# Side-chain replacements in a nanobody against thioredoxin

A tryptophan sits just ahead of the active-site cysteines of this thioredoxin from Frankiaceae, offering a broad ring to any binder. Two prolines and a methionine extend the nonpolar surface, and charged residues border it.

Target sequence: MSSTPSPAGVVTAPAGQVVTVTDRSFADLVLDSQVPVLVDFWAEWCPPCRMMAPVLDRIAADYAGRLVVASLNCDEQPQTARTYGVLAMPTFKIFRGGEPVASVVGARSGAAMRKLLDEHL

Starting nanobody (VHH): EVQLQASGGGLVQAGGSLRLSCAASGSLGPGYILAWYRQSPGKERELVAKSFEKLTKYADSVKGRFTISNDAAKNTVDLQMNSLKPEDTAVYYCNAEIFYFEGDEFVEKDVWGQGTQVTVSS

A model of the two together, with the target as the first chain:
Amino acid sequence: MSSTPSPAGVVTAPAGQVVTVTDRSFADLVLDSQVPVLVDFWAEWCPPCRMMAPVLDRIAADYAGRLVVASLNCDEQPQTARTYGVLAMPTFKIFRGGEPVASVVGARSGAAMRKLLDEHL
Amino acid sequence: EVQLQASGGGLVQAGGSLRLSCAASGSLGPGYILAWYRQSPGKERELVAKSFEKLTKYADSVKGRFTISNDAAKNTVDLQMNSLKPEDTAVYYCNAEIFYFEGDEFVEKDVWGQGTQVTVSS
């Protein structure tokens, strides 16, 4: 679960891993993505958020090439959380073509998450 | 089933200190919050302090006087109580909120320890 910074500010991550995004990188990594992006909006005081990490790791691996899984810490990245109206944690939003096309609140099983993702790929 | 064992209560004079300890009998799983609550006679049980990973939160009435600490190696959560006042007299309870998946269902479960009496004399 890591990414390697690239020259000129381009963030790269190994295929099939969750990508950390920030207020600064959100447009490049999520809005401009050529495939759908599942964004995990999470916070530090959030045990359900912590439980979702391994679920999302597995989804990122299984959906490599068809989906990007992105992780955004709302305690550190308040502009994006505000822009998309994120009020409860965790919140998951699917972006496609630069627009949010689905949004769900709360932790859920990998099976439930995959069902939602398959409806939007 | 995880059980919580609280200890360290007793009688102390105002201005004194006590350290409460809570030991968990087994794994709390991937997601949990550890907390101390207290209940005075005639009052509702109230949160005193809680700990999640390295984060802590305190009731206003105990800030600066009480410190919660989590020792994952010993599987304990302690409450150091300094500058005790008669109004701190209460039964103190250790609590764990445990979060897990049971199949596709997201589950939250509360586990409570037995109370330990703290009495602060004037």
């Amino acid at each position: 679960m890591s990414s390697t910074p690239s020259p000129a500010g381009v963030v790269t991550a190994p295929a099939g891993q969750v990508v950390t995004v920030t207020d600064r990188s959100f447009a490049d990594l999520v809005l401009d993505s050529q495939v759908p992006v599942l964004v995990d909006f999470w916070a530090e005081w959030c045990p359900p958020c912590r439980m979702m990490a391994p679920v999302l790791d597995r989804i990122a691996a299984d959906y490599a090439g068809r989906l990007v899984v992105a992780s955004l810490n709302c305690d550190e990245q308040p502009q994006t959380a505000r822009t998309y109206g994120v009020l409860a944690m965790p919140t998951f939003k699917i972006f496609r073509g630069g627009e949010p096309v689905a949004s769900v609140v709360g932790a859920r099983s990998g099976a439930a998450m995959r069902k939602l993702l398959d409806e939007h790929l | 089933e995880v059980q919580l064992q609280a200890s360290g209560g007793g009688l102390v004079q105002a201005g004194g200190s006590l350290r409460l300890s809570c030991a968990a009998s087994g794994s709390l799983g991937p997601g949990y919050i550890l907390a101390w609550y207290r209940q005075s006679p005639g009052k509702e049980r109230e949160l005193v302090a809680k700990s999640f990973e390295k984060l802590t939160k305190y009731a206003d009435s105990v800030k600066g006087r009480f410190t919660i600490s989590n020792d994952a190696a010993k599987n304990t959560v302690d409450l150091q109580m300094n500058s005790l006042k008669p109004e701190d007299t209460a039964v103190y309870y250790c609590n764990a909120e445990i979060f897990y998946f049971e199949g596709d269902e997201f589950v939250e479960k509360d586990v409570w320890g037995q109370g330990t009496q703290v009495t602060v004399s004037s």

All structures and binding outcomes here are computational predictions, and none comes from an experiment. Residues are numbered sequentially along each chain, not by an antibody scheme.

Initially, the binder's CDR2 surrounds target W45 and reaches E44 and R50. CDR1 meets target W45 and P47, while CDR3 covers P47, P48, M51 and the loop from A107 to S109. Replacements are always in the binder, and each mutant is compared with the baseline, the best design so far.

## K57->P and F99->Y

This pair is expected to hurt, and the baseline stands. In CDR2, P57 still rests against target W45, and in CDR3, Y99 keeps the contacts with target P47 and P48. However, binder F52 stops packing against target E44, as does binder D104 against target S109. Proline may strain the backbone, but the two effects cannot be separated.

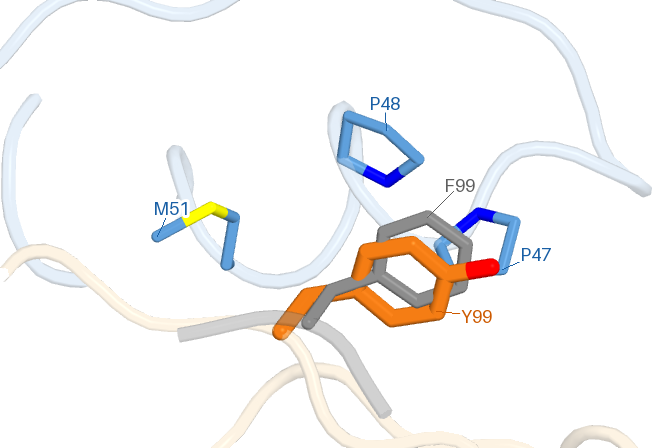
F99->Y beside target P47, P48 and M51, with the old side chain gray, the new one orange and target residues blue. Here and below, any dashes link polar atoms that lie close in one sampled model; some don't hold up in repeat predictions, and the text doesn't count them.

## Y100->T

Threonine at this CDR3 position is expected to make little difference and is not kept. Both side chains only graze target M51, which suggests that the ring contributes little to the interface.

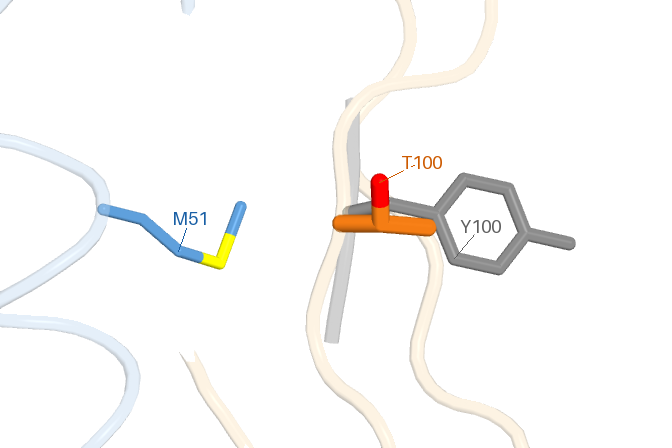
Y100->T beside target M51.

## F52->G and G103->K

Together these replacements are expected to hurt severely, and the mutant cannot be placed reliably on the target. In the baseline, F52 of CDR2 lies against target E44, W45, C46, P47 and R50, whereas G103 of CDR3 merely brushes target S109. Removing so central a ring is a plausible cause, although lysine could also disturb CDR3.

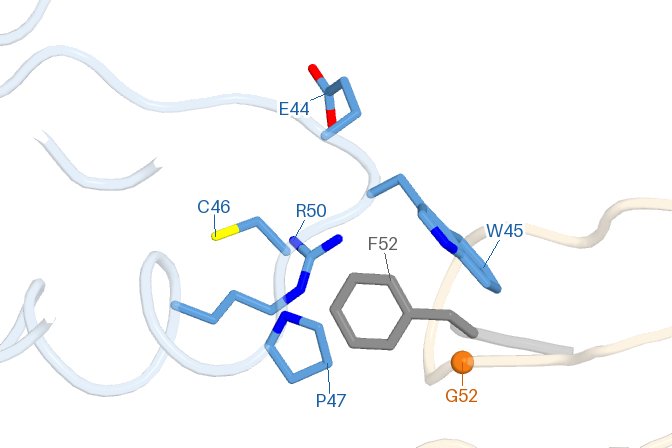
F52->G with target E44, W45, C46, P47 and R50.

## Y32->H and F99->L

No appreciable change is expected from this mutant, so the baseline stays. H32 in CDR1 gives up a marginal contact with target P47. Binder L99 keeps target P47 and trades P48 for M51, while binder F52 and D104 lose some packing. An aliphatic side chain thus seems tolerable at 99, at least in this pairing.

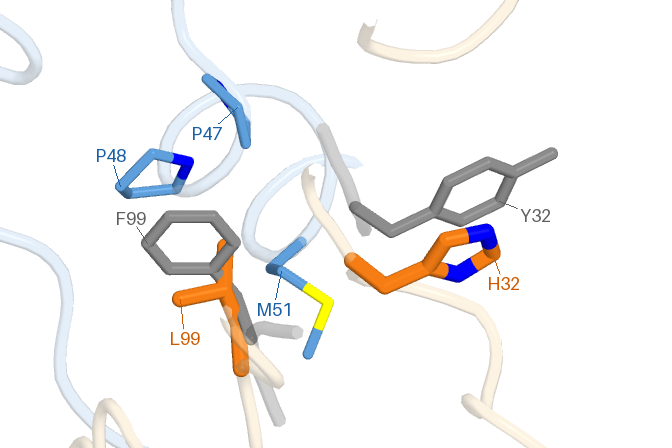
F99->L and Y32->H with target P47, P48 and M51.

## L55->E and D104->H

The combination is expected to hurt and is dropped. Binder L55 packs against target E44 and W45. Glutamate retains W45 and adds a hydrogen bond to it, but brings a negative charge close to E44, where repulsion is likely. Binder H104 keeps the hydrogen bond to target S109 without the packing, so either replacement may contribute.

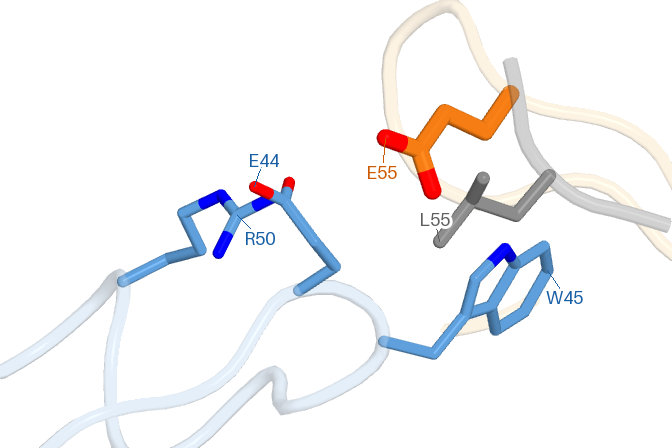
L55->E with target E44, W45 and R50.

## L55->G

On its own, glycine at 55 is expected to hurt. The leucine that covered target E44 and W45 is gone, and no dependable binding arrangement emerges. Lost nonpolar contact, a looser CDR2 or both could account for this, and leucine stays.

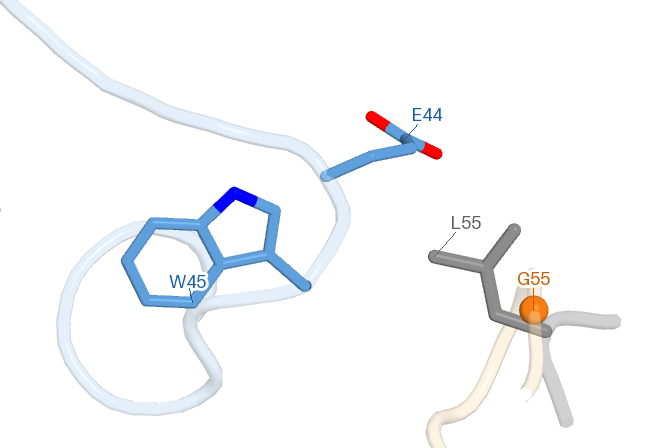
L55->G beside target E44 and W45.

## F99->Y and D110->N

These CDR3 replacements are expected to help, and both enter the baseline. Y99 holds target P47 and P48 and now reaches M51, a sensible fit because aromatic rings pack well against proline and methionine. Neither aspartate nor asparagine at binder position 110 makes a lasting target contact, although the exchange removes a negative charge. Since F99->Y also appears in the unfavorable mutant with K57->P, its partner evidently matters, and tyrosine cannot take sole credit.

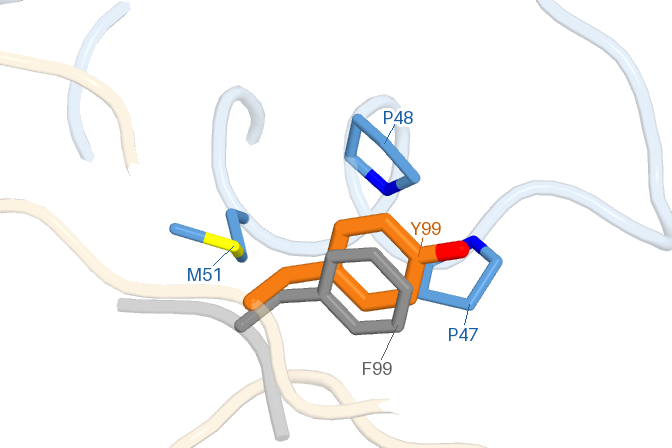
F99->Y with target P47, P48 and M51.

## L55->P

Proline here is expected to hurt greatly. Where leucine lay against target E44 and W45, there is now no trustworthy model of the complex. Proline has less reach than leucine and restricts the backbone, so it may both remove packing and distort CDR2. The baseline is unchanged.

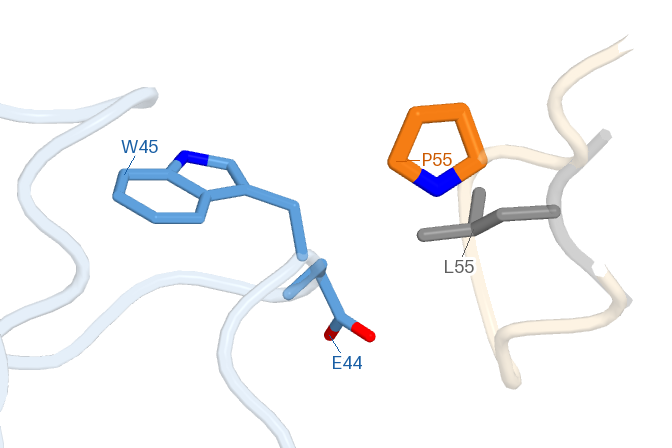
L55->P beside target E44 and W45.

## F52->I and Y100->W

This mutant is expected to hurt binding badly, and its position on the target is uncertain. Isoleucine is hydrophobic, but its branched shape may not reproduce the flat ring's fit against target W45, C46 and P47. Alternatively, bulky tryptophan may disrupt CDR3 at a position that previously only skimmed target M51.

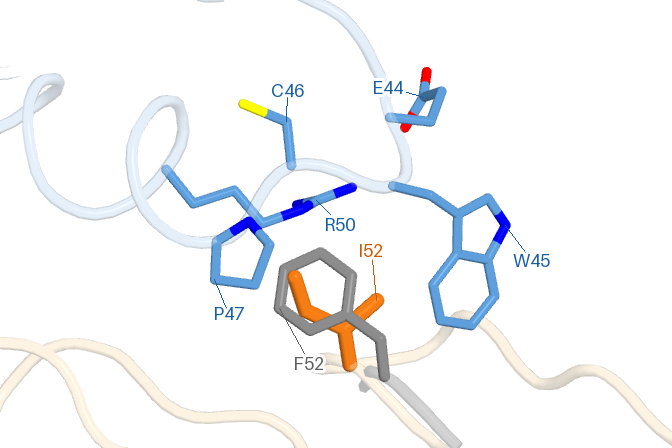
F52->I with target E44, W45, C46, P47 and R50.

## F52->S and D104->Y

The two are expected to hurt substantially, again leaving no reliable complex to inspect. Small, polar serine is unlikely to cover the target surface around W45 and P47, while tyrosine displaces the aspartate that hydrogen-bonds to target S109. Every mutant lacking binder F52 fares very poorly, though each carries a second replacement.

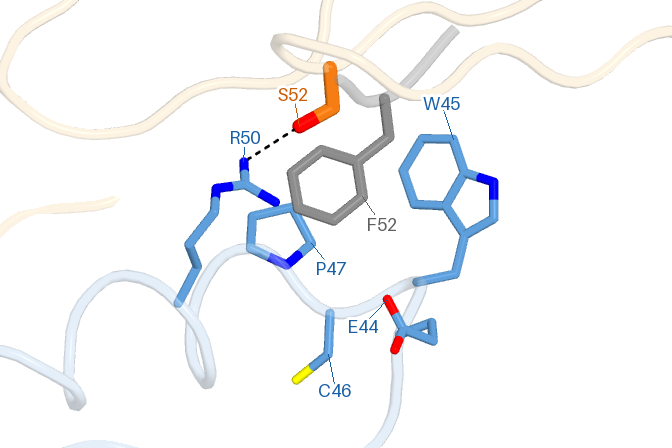
F52->S with target E44, W45, C46, P47 and R50.

## E97->V and F106->L

Made together in CDR3, these replacements are expected to help, and both are carried forward. L106 meets target P48, M51 and A107 just as phenylalanine did, and binder position 97 has no persistent target contact before or after. Elsewhere, binder D104 gains packing against target A112, while binder F52 loses target R50. The loop may settle differently, but the contacts do not clearly explain the gain.

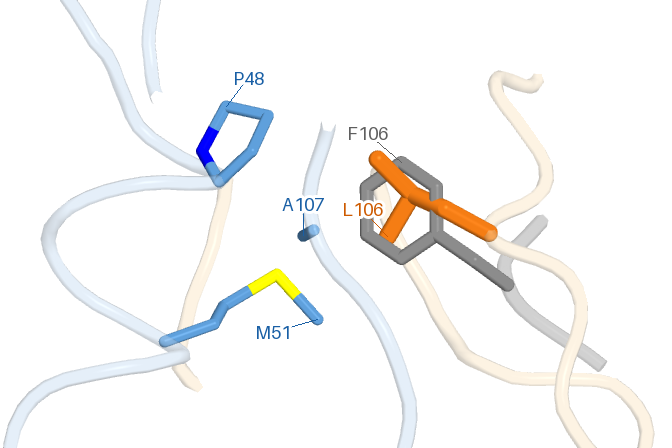
F106->L with target P48, M51 and A107.

## S51->Q and L55->F

This CDR2 pair is expected to hurt and is set aside. Binder Q51, like serine, hardly reaches target W45, and F55 preserves the packing against target E44 and W45. Binder F52 regains target R50, but binder D104 no longer packs against target S109. The larger side chains might shift the nanobody, although the local contacts show no obvious fault.

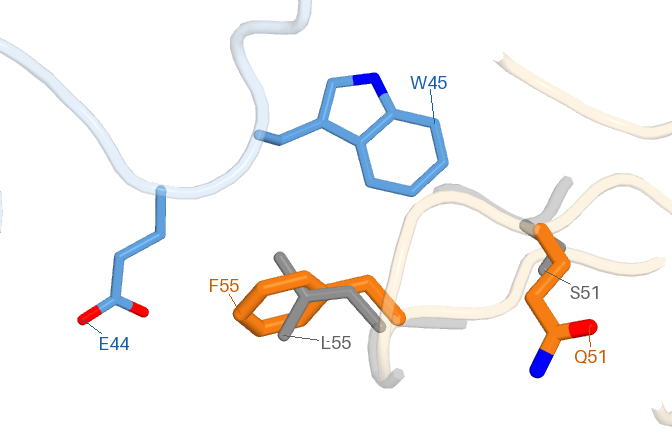
L55->F and S51->Q beside target E44 and W45.

## L55->H and Y99->K

These replacements are expected to hurt severely. H55 still meets target E44 and W45, and K99 still meets target P47, P48 and M51. The losses lie elsewhere: binder I33, D104 and L106 part from target W45, A112 and A107, respectively. A flexible, charged lysine probably suits the nonpolar patch poorly, though histidine may share the blame.

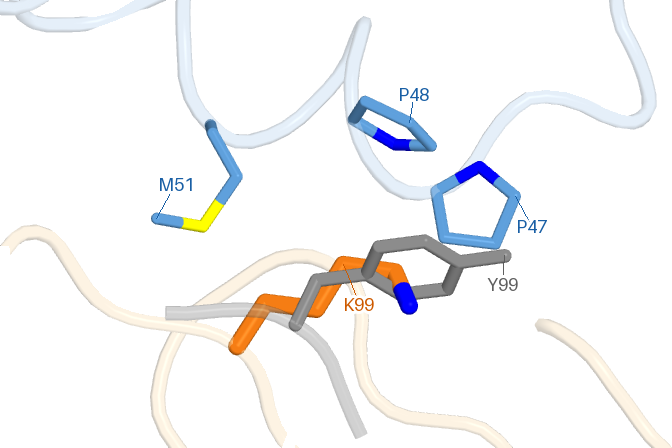
Y99->K with target P47, P48 and M51.

## K50->R and Y99->R

Arginine at both binder positions is expected to hurt a great deal. Position 50 stays against target W45, and 99 against target P47, P48 and M51. Yet binder I33 loses target W45, and binder L106 loses target P48 and A107. The resemblance to the lysine mutant suggests that positive charge at 99 unsettles nearby packing, although neither mutant isolates it.

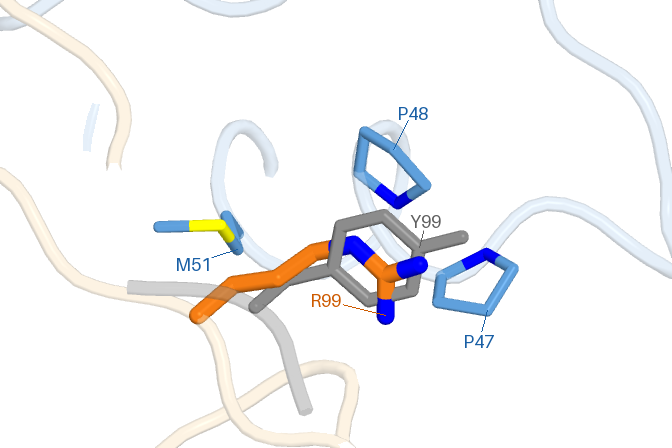
Y99->R with target P47, P48 and M51.

## E53->Q

This single CDR2 replacement is expected to hurt greatly, so glutamate remains. Binder E53 packs against target R50 and forms a salt bridge with it, whereas glutamine offers only a hydrogen bond. Binder Y99 also loses target M51, although binder F52 regains target R50. Because glutamate and glutamine are nearly the same size, the missing charge is the likeliest cause.

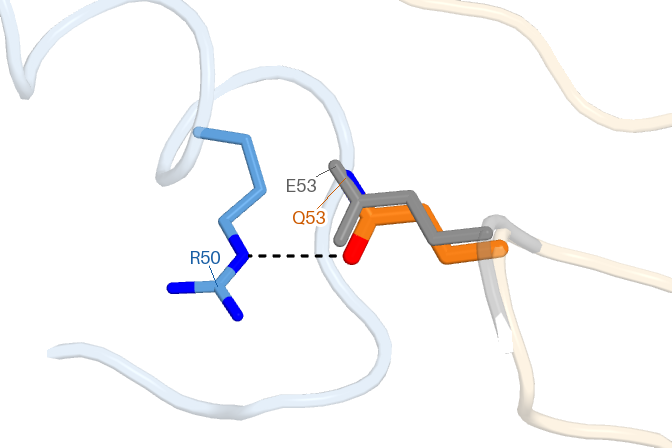
E53->Q beside target R50.

## G31->V

Valine at this CDR1 position is expected to help and joins the baseline. Glycine scarcely reaches target P47 and M51, while valine packs against both and against R50. Binder F52 also recovers target R50, though binder L106 loses target A107. The small, branched side chain appears to fill space that glycine leaves empty, burying more nonpolar surface.

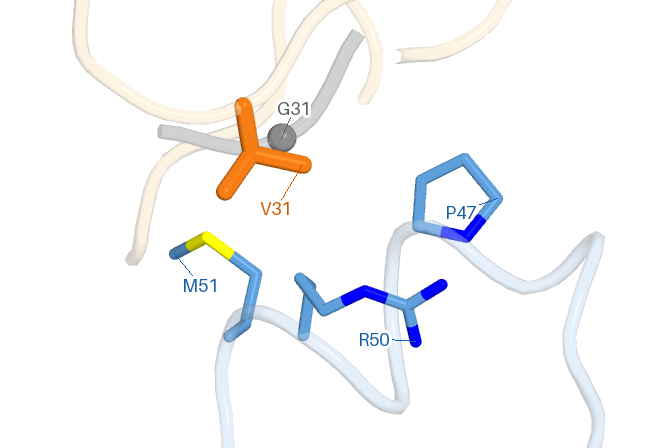
G31->V with target P47, R50 and M51.

## G31->V, E97->V, F99->Y, F106->L and D110->N together

The best design carries these five replacements. It is predicted to bind far better than the starting nanobody, and its interface is modelled with confidence.

Final sequence: EVQLQASGGGLVQAGGSLRLSCAASGSLGPVYILAWYRQSPGKERELVAKSFEKLTKYADSVKGRFTISNDAAKNTVDLQMNSLKPEDTAVYYCNAVIYYFEGDELVEKNVWGQGTQVTVSS

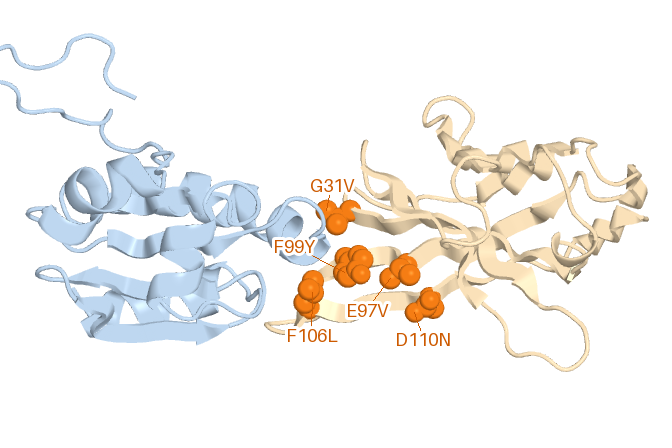
The whole final complex, with the target pale blue, the binder pale orange and side chains that differ from the start as orange spheres.

The predictions favor a binder that covers target W45, P47, P48 and M51 with nonpolar side chains and pairs a negative charge with target R50. Single replacements give the firmest evidence: glutamate at binder position 53 for the salt bridge, leucine at 55 against target E44 and W45, and valine at 31 beside target P47 and M51.

Paired replacements point, less directly, to phenylalanine at binder position 52, an uncharged residue such as tyrosine at 99, and leucine at 106. The last two arrive with N110 and V97, whose contributions remain unresolved. Binder I33, K50, K57, F101 and D104 complete the interface, but none is varied alone.

The predictions disfavor neutralizing binder E53 or placing glycine or proline at 55. With less certainty, they also argue against removing the ring at 52, putting an acid beside target E44, or setting a positive charge at 99 against the target's prolines and methionine.